# A helical minibinder against a PaaI family thioesterase

We start with a 67-residue minibinder that lays its first helix across strands and loops of its target, a PaaI family thioesterase from a candidate division NC10 bacterium. Every structure here is computed, and every binding outcome is inferred from those structures rather than measured.

The target sequence: MADDALRARLRRRLDDSPFWTFLGMELVEVAEGFARVRLTLRPELRNSFGIMHGGALGALVDSAGGLAVLSTGVDGPIPTVEYSLNFLAPVDAGAVTAEGRLLRRGRRIAVSEVTVTDEAGRLIAKGLVTNLIAEEPR

The starting binder: GEEEEEELEELKEDLKELFEIQLEGQKKILEEIKKALGPNNPAQLKIIEAIHKAKKEALEKLIKALD

This is the structural model for those sequences.
Amino acid sequence: MADDALRARLRRRLDDSPFWTFLGMELVEVAEGFARVRLTLRPELRNSFGIMHGGALGALVDSAGGLAVLSTGVDGPIPTVEYSLNFLAPVDAGAVTAEGRLLRRGRRIAVSEVTVTDEAGRLIAKGLVTNLIAEEPR
Amino acid sequence: GEEEEEELEELKEDLKELFEIQLEGQKKILEEIKKALGPNNPAQLKIIEAIHKAKKEALEKLIKALD
Repeated sequence: MADDALRARLRRRLDDSPFWTFLGMELVEVAEGFARVRLTLRPELRNSFGIMHGGALGALVDSAGGLAVLSTGVDGPIPTVEYSLNFLAPVDAGAVTAEGRLLRRGRRIAVSEVTVTDEAGRLIAKGLVTNLIAEEPR
Repeated sequence: GEEEEEELEELKEDLKELFEIQLEGQKKILEEIKKALGPNNPAQLKIIEAIHKAKKEALEKLIKALD
């Protein structure tokens, strides 16, 4: 698979990210236009009702979408301009997995979809993430 | 000048592309949500469908306005 070098480069970028490390996100898989990220629930990620905080799910979605863009070799910063997220089911135990898939890369924007499931395959959240990107060299 | 006109046309193309991609994504997401929720959460699904319909209509108008 392409991409032992790609995976290593992305992992180094993530290791330098304090927020990624603080949340405990794990890069499970990366391929062209695709990333799989896992986040295991722990007490610090719970909201006041005991389920995974929507903000943690938002961070997971943003990360998986951005990684799907970075996995295509896009260089430089890719700030998130906007994302939307549907919260579909609560998470009260275990881990969730986000799969980010690049829908399309335009000249200055990229849009990814992200699907979040729990360990039983239940759909937890769905999102779209829009990033700014640098123009490809011509 | 010619540079400003070129930059405006590039912006229009980028925005139209963005809106078309967003429309495609919203359709795909809604289909997946309908499969996951339809049997179990009909009220939640109706709300999500209404939001999607509004987003779709807005995106279609924006795309047409850029033609």

Near one end of that helix, the binder's Glu10 and Asp14 pair with a target loop carrying Arg107 and Arg108. In the middle, the binder's Leu18, Ile21 and Ile29 cover strand residues including Ile109, Val111 and Leu128. Farther along, its Lys28 and Glu32 form salt bridges with the target's Glu113 and Lys126, while Gln44, on the second helix, hydrogen-bonds to the backbone of the target's Phe87.

Throughout, residues numbered up to 67 are the binder's, and higher numbers are the target's. Each variant is compared with the parent sequence, meaning the best design so far.

## 1. Q22M

Q22M seems to leave predicted affinity intact. Gln22, midway along the first helix, hydrogen-bonds to the target's Thr130. Methionine gives up that bond and only grazes Glu82 and Leu128, so the bond is probably worth little. We keep the parent sequence.

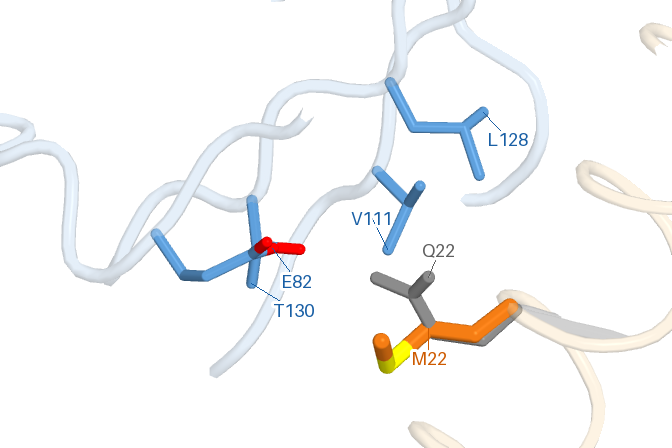
Q22M beside the target's Glu82, Val111, Leu128 and Thr130, with the old side chain in gray, the new one in orange and target residues in blue. Dashes in these pictures mark polar contacts in a single prediction; the text goes by what most predictions agree on, which may be fewer bonds.

## 2. I21T/I29Q

When you put I21T/I29Q into the binder, predicted affinity for the target rises. Thr21 touches Leu103, Arg104 and Val111, just as isoleucine does. Gln29 still lies against Lys126 and Leu128, and adds a hydrogen bond to the backbone of Gly127. The binder's Glu17 also settles against Arg104.

An amide can satisfy an exposed backbone group as isoleucine cannot, which may help, but we can't divide the credit between the substitutions. Both enter the parent sequence.

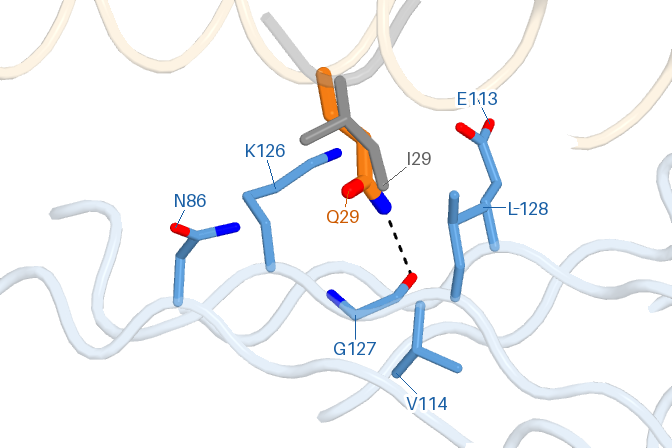
I29Q with the target's Asn86, Glu113, Val114, Lys126, Gly127 and Leu128.

## 3. L18A

The L18A variant is expected to gain affinity for the target. Alanine touches Ile109, as leucine does, and the notable changes come one helical turn away. There the binder's Asp14 trades its salt bridge with Arg107 for one with Arg104, meets Gly106, and hydrogen-bonds to the backbone of Arg108. Removing the branched leucine may let this stretch of helix seat differently against the loop. We carry Ala18 forward.

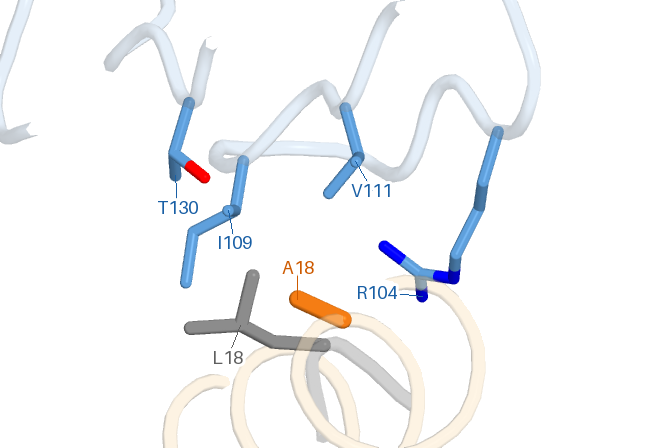
L18A with the target's Arg104, Ile109, Val111 and Thr130.

## 4. D14L/E32I

Versus the parent sequence, D14L/E32I is predicted to bind far worse. In the parent, Asp14 pairs with Arg104 and hydrogen-bonds to the backbone of Arg108 and Ile109, while Glu32 pairs with Lys126. Hydrocarbon side chains can do none of this.

The variant cannot be placed reliably on the target, so we have no new contacts to read. Losing acids at both ends of the interface is a plausible cause, though their shares are unknown. We discard both substitutions.

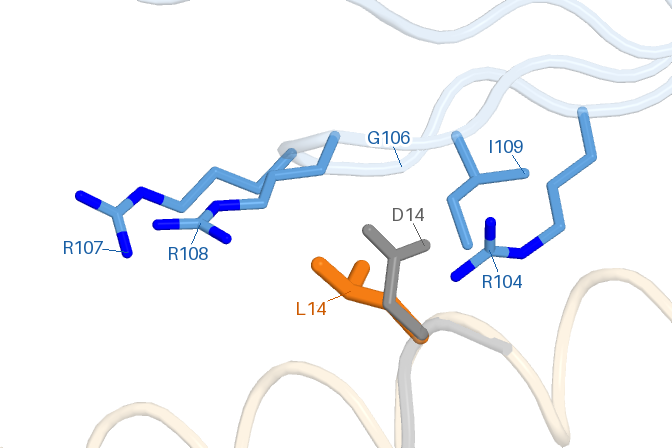
D14L, with the variant laid onto the earlier design's pose, beside the target's Arg104, Gly106, Arg107, Arg108 and Ile109.

## 5. L15E/I33Y

The modelled interaction between the target and the L15E/I33Y variant suffers badly. Leu15 rests against Ile109, which glutamate only skims. Tyr33 keeps isoleucine's contacts with Asn86 and Leu88 but loses Lys126. Nearby, the binder's Gln29 shifts its backbone hydrogen bond from Gly127 to Lys126, and its His52 lets go of Asn86.

The bulky ring may disturb this end of the interface, or an acid may sit poorly beside Ile109. We can't separate the two, and neither is kept.

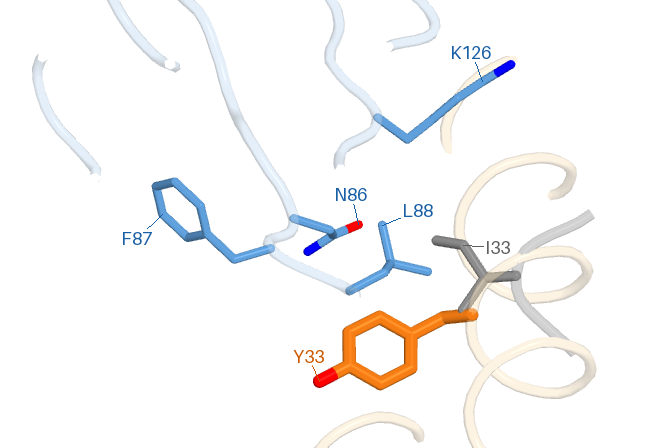
I33Y with the target's Asn86, Phe87, Leu88 and Lys126.

## 6. L11Y/E32D

L11Y/E32D seems to leave computed affinity about where it is. Position 11 lies at the rim, where leucine and tyrosine alike just brush Arg108 and Ile109. Asp32 keeps the salt bridge to Lys126 and also nestles against it, suggesting that either length of acid can serve. The parent sequence stands.

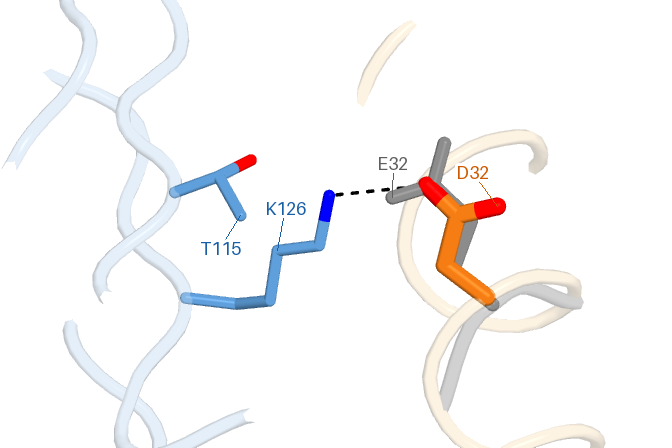
E32D with the target's Thr115 and Lys126.

## 7. E7K

When you put E7K into the binder, predicted affinity holds. Glu7, near the start of the first helix, forms a salt bridge with Arg108, whereas lysine finds no lasting partner. Even reversing the charge is tolerated, perhaps because an exposed ion pair gains little over contact with water. We stay with Glu7.

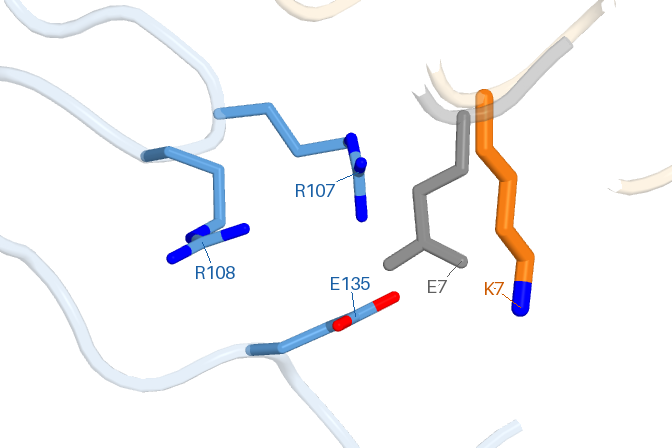
E7K with the target's Arg107, Arg108 and Glu135.

## 8. A18M

The A18M variant is expected to keep the affinity of the parent sequence. Methionine retains the Ile109 contact and reaches Thr130. Meanwhile, the binder's Asp14 switches its salt bridging from Arg104 to Arg107 and Arg108, losing Gly106 and the Arg108 backbone bond, and Glu10 leans on Arg107.

So small size alone can't explain why alanine outperforms leucine. Methionine's flexible, unbranched chain may make up in packing for what shifts at the loop. Ala18 stays.

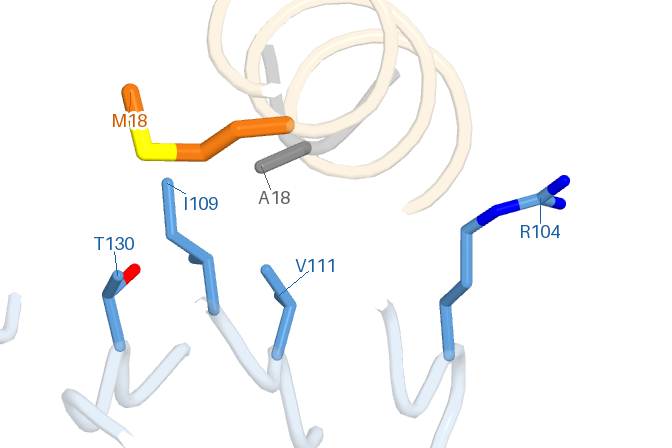
A18M with the target's Arg104, Ile109, Val111 and Thr130.

## 9. Q22L

Versus the parent sequence, Q22L is predicted to bind better. Gln22 here touches Val111 and hydrogen-bonds to Thr130. Leucine drops the bond and sits against both Val111 and Leu128, a nonpolar patch on the strands.

Recall that methionine, in the starting design, hardly engages this patch and brings no gain. The benefit therefore probably depends on fit as well as hydrophobicity. Leu22 joins the parent sequence.

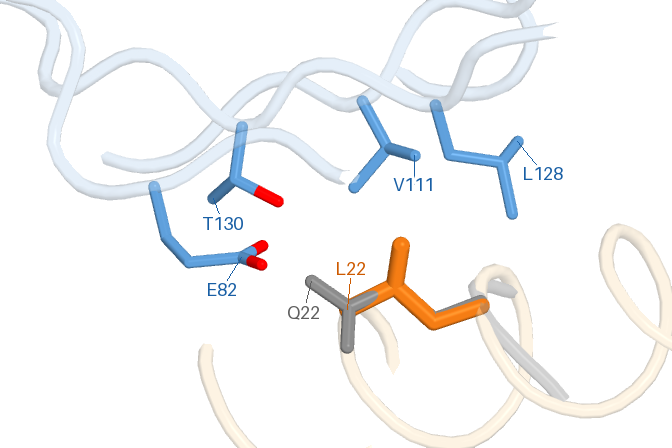
Q22L with the target's Glu82, Val111, Leu128 and Thr130.

## 10. H52N

The predicted interaction between the target and the H52N variant is essentially unaffected. His52 reaches from the second helix to hydrogen-bond with Asn86, and the shorter asparagine makes no persistent contact. That bond looks dispensable, so its loss is unlikely by itself to explain L15E/I33Y. We retain His52.

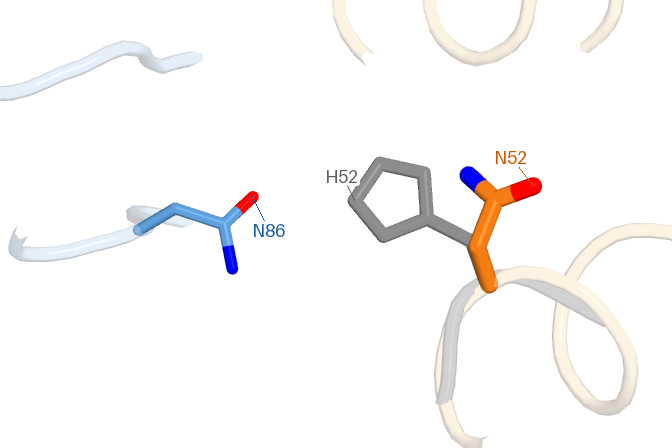
H52N with the target's Asn86.

## 11. D14Q

D14Q seems to diminish predicted affinity. Asp14 is now closely engaged with the loop, making a salt bridge and a backbone hydrogen bond with Arg104, plus hydrogen bonds to the backbone of Arg107, Arg108 and Ile109. Glutamine keeps the bonds to Arg107 and Arg108 but loses the others, and the binder's Ala18 comes away from Ile109.

This substitution isolates position 14. We can infer that a short, charged side chain suits the arginine-rich loop better than a longer, neutral one. Asp14 stays.

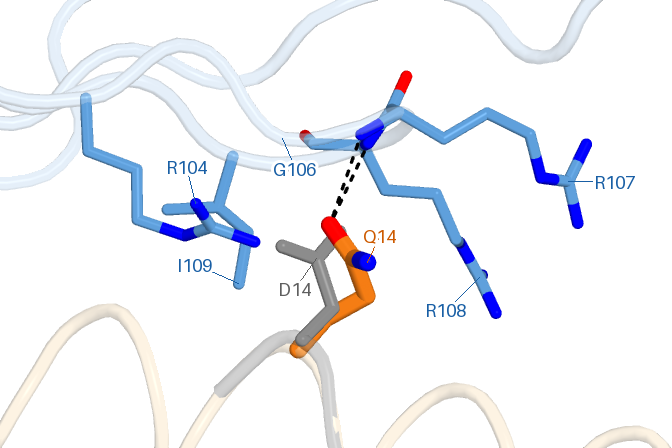
D14Q with the target's Arg104, Gly106, Arg107, Arg108 and Ile109.

## 12. D14G/Q26R

When you put D14G/Q26R into the binder, predicted affinity falls. Glycine has no side chain to offer the loop, and only a faint contact with Ile109 survives. At position 26, arginine exchanges glutamine's contact with Leu128 for a hydrogen bond to Ser84, while the binder's Glu32 gains contact with Lys126.

The decline fits what D14Q tells us about the aspartate, although Arg26 could contribute too. We take neither forward.

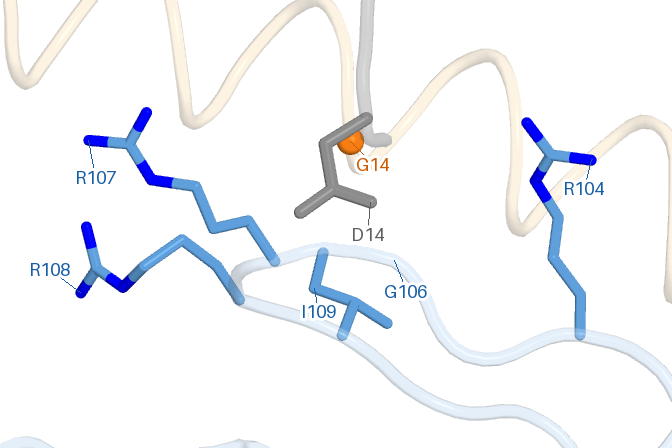
D14G with the target's Arg104, Gly106, Arg107, Arg108 and Ile109.

## 13. E3Q

The E3Q variant is expected to match the affinity of the parent sequence. Position 3 is at the tip of the first helix, where neither glutamate nor glutamine holds on to the target. Its charge appears to matter little, and we leave it as it is.

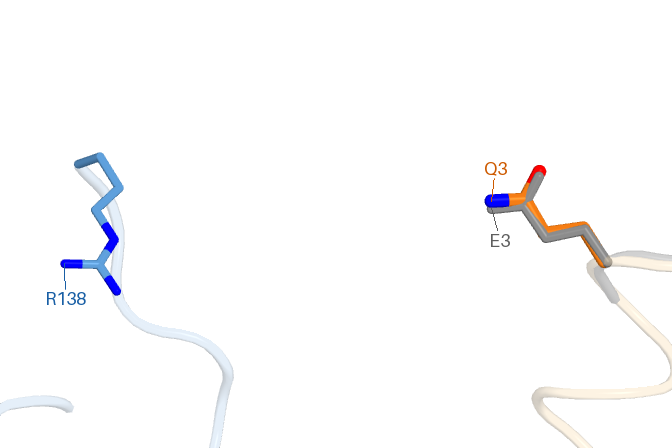
E3Q with the target's Arg138.

## 14. E10D

Versus the parent sequence, E10D is predicted to bind about equally well. Glu10 forms a salt bridge with Arg107, which the shorter aspartate scarcely reaches. As at position 7, an ion pair on the outskirts seems expendable. Glu10 remains.

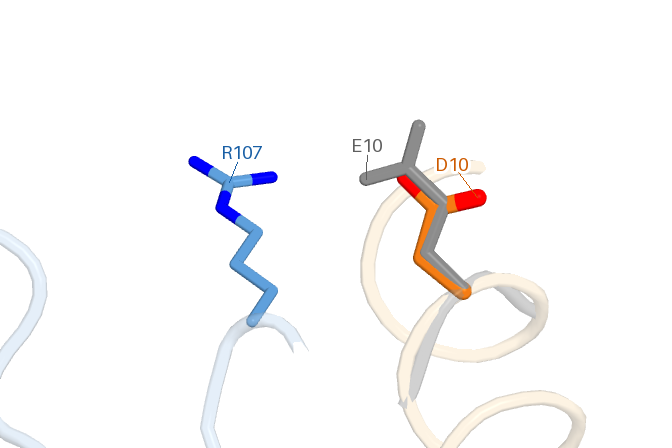
E10D with the target's Arg107.

## 15. L15K/H52N

The modelled interaction between the target and the L15K/H52N variant is largely unchanged. Lysine lies against Ile109 as leucine does, presumably using the hydrocarbon part of its chain. Asn52 again gives up the bond to Asn86, and the binder's Gln26 slips off Leu128. Position 15 can evidently carry a charge, at least a positive one that preserves the contact. We keep the parent sequence.

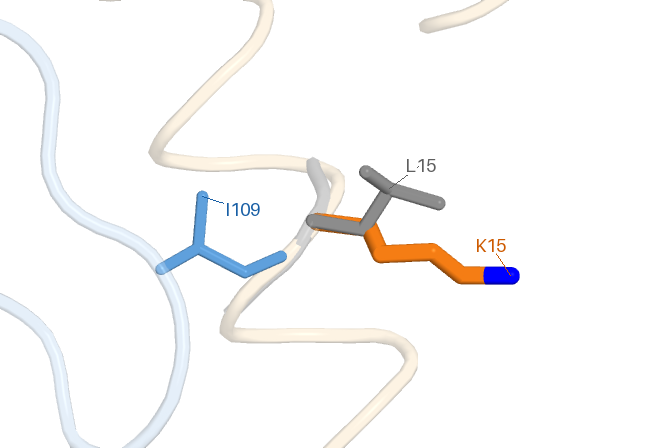
L15K with the target's Ile109.

## 16. E31A

E31A seems to preserve predicted affinity. Although position 31 is on the first helix, neither glutamate nor alanine makes a stable contact with the target, so there is little to gain or lose. The substitution is not adopted.

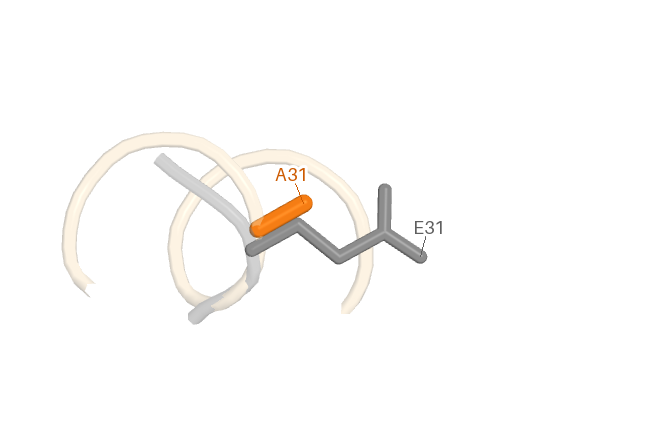
E31A, with no target residue close enough to be drawn.

## What the predictions favor

The best design carries L18A/I21T/Q22L/I29Q. It has a confidently modelled interface and is predicted to bind far better than the starting design.

Its sequence: GEEEEEELEELKEDLKEAFETLLEGQKKQLEEIKKALGPNNPAQLKIIEAIHKAKKEALEKLIKALD

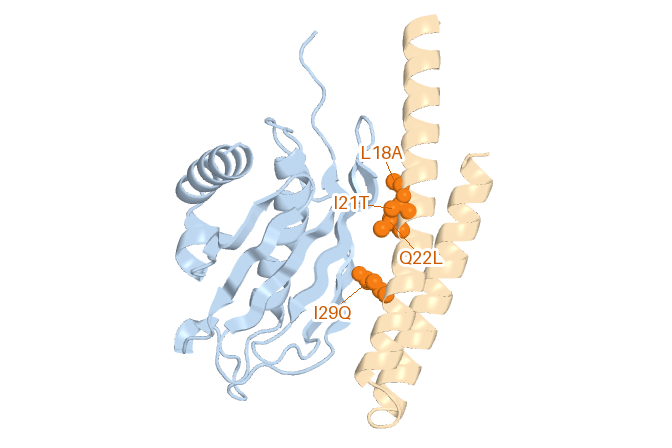
The whole final complex, with the target in pale blue, the binder in pale orange and the side chains that differ from the start as orange spheres.

The predictions favor a helix with a short acid at position 14, where aspartate can pair with the target's Arg104 and bond to the loop backbone from Arg107 to Ile109. Over the strands, they favor alanine or methionine at 18 against Ile109, and leucine at 22 against Val111 and Leu128. Thr21 and Gln29 are favored as a pair, with threonine covering Leu103 and Val111 and glutamine bonding to the Gly127 backbone.

At the far end, the favored arrangement keeps an acid of either length at 32 facing Lys126, and isoleucine at 33 against Asn86 and Leu88. The evidence for these two is weaker, since they are only changed alongside other positions. Binder positions 3, 7, 10, 11, 31 and 52 tolerate the substitutions tried, as does 15 with lysine.

The predictions argue against returning to leucine at 18 and against combining glutamate at 15 with tyrosine at 33. Above all, they argue against replacing Asp14, since every variant that does so is expected to bind worse.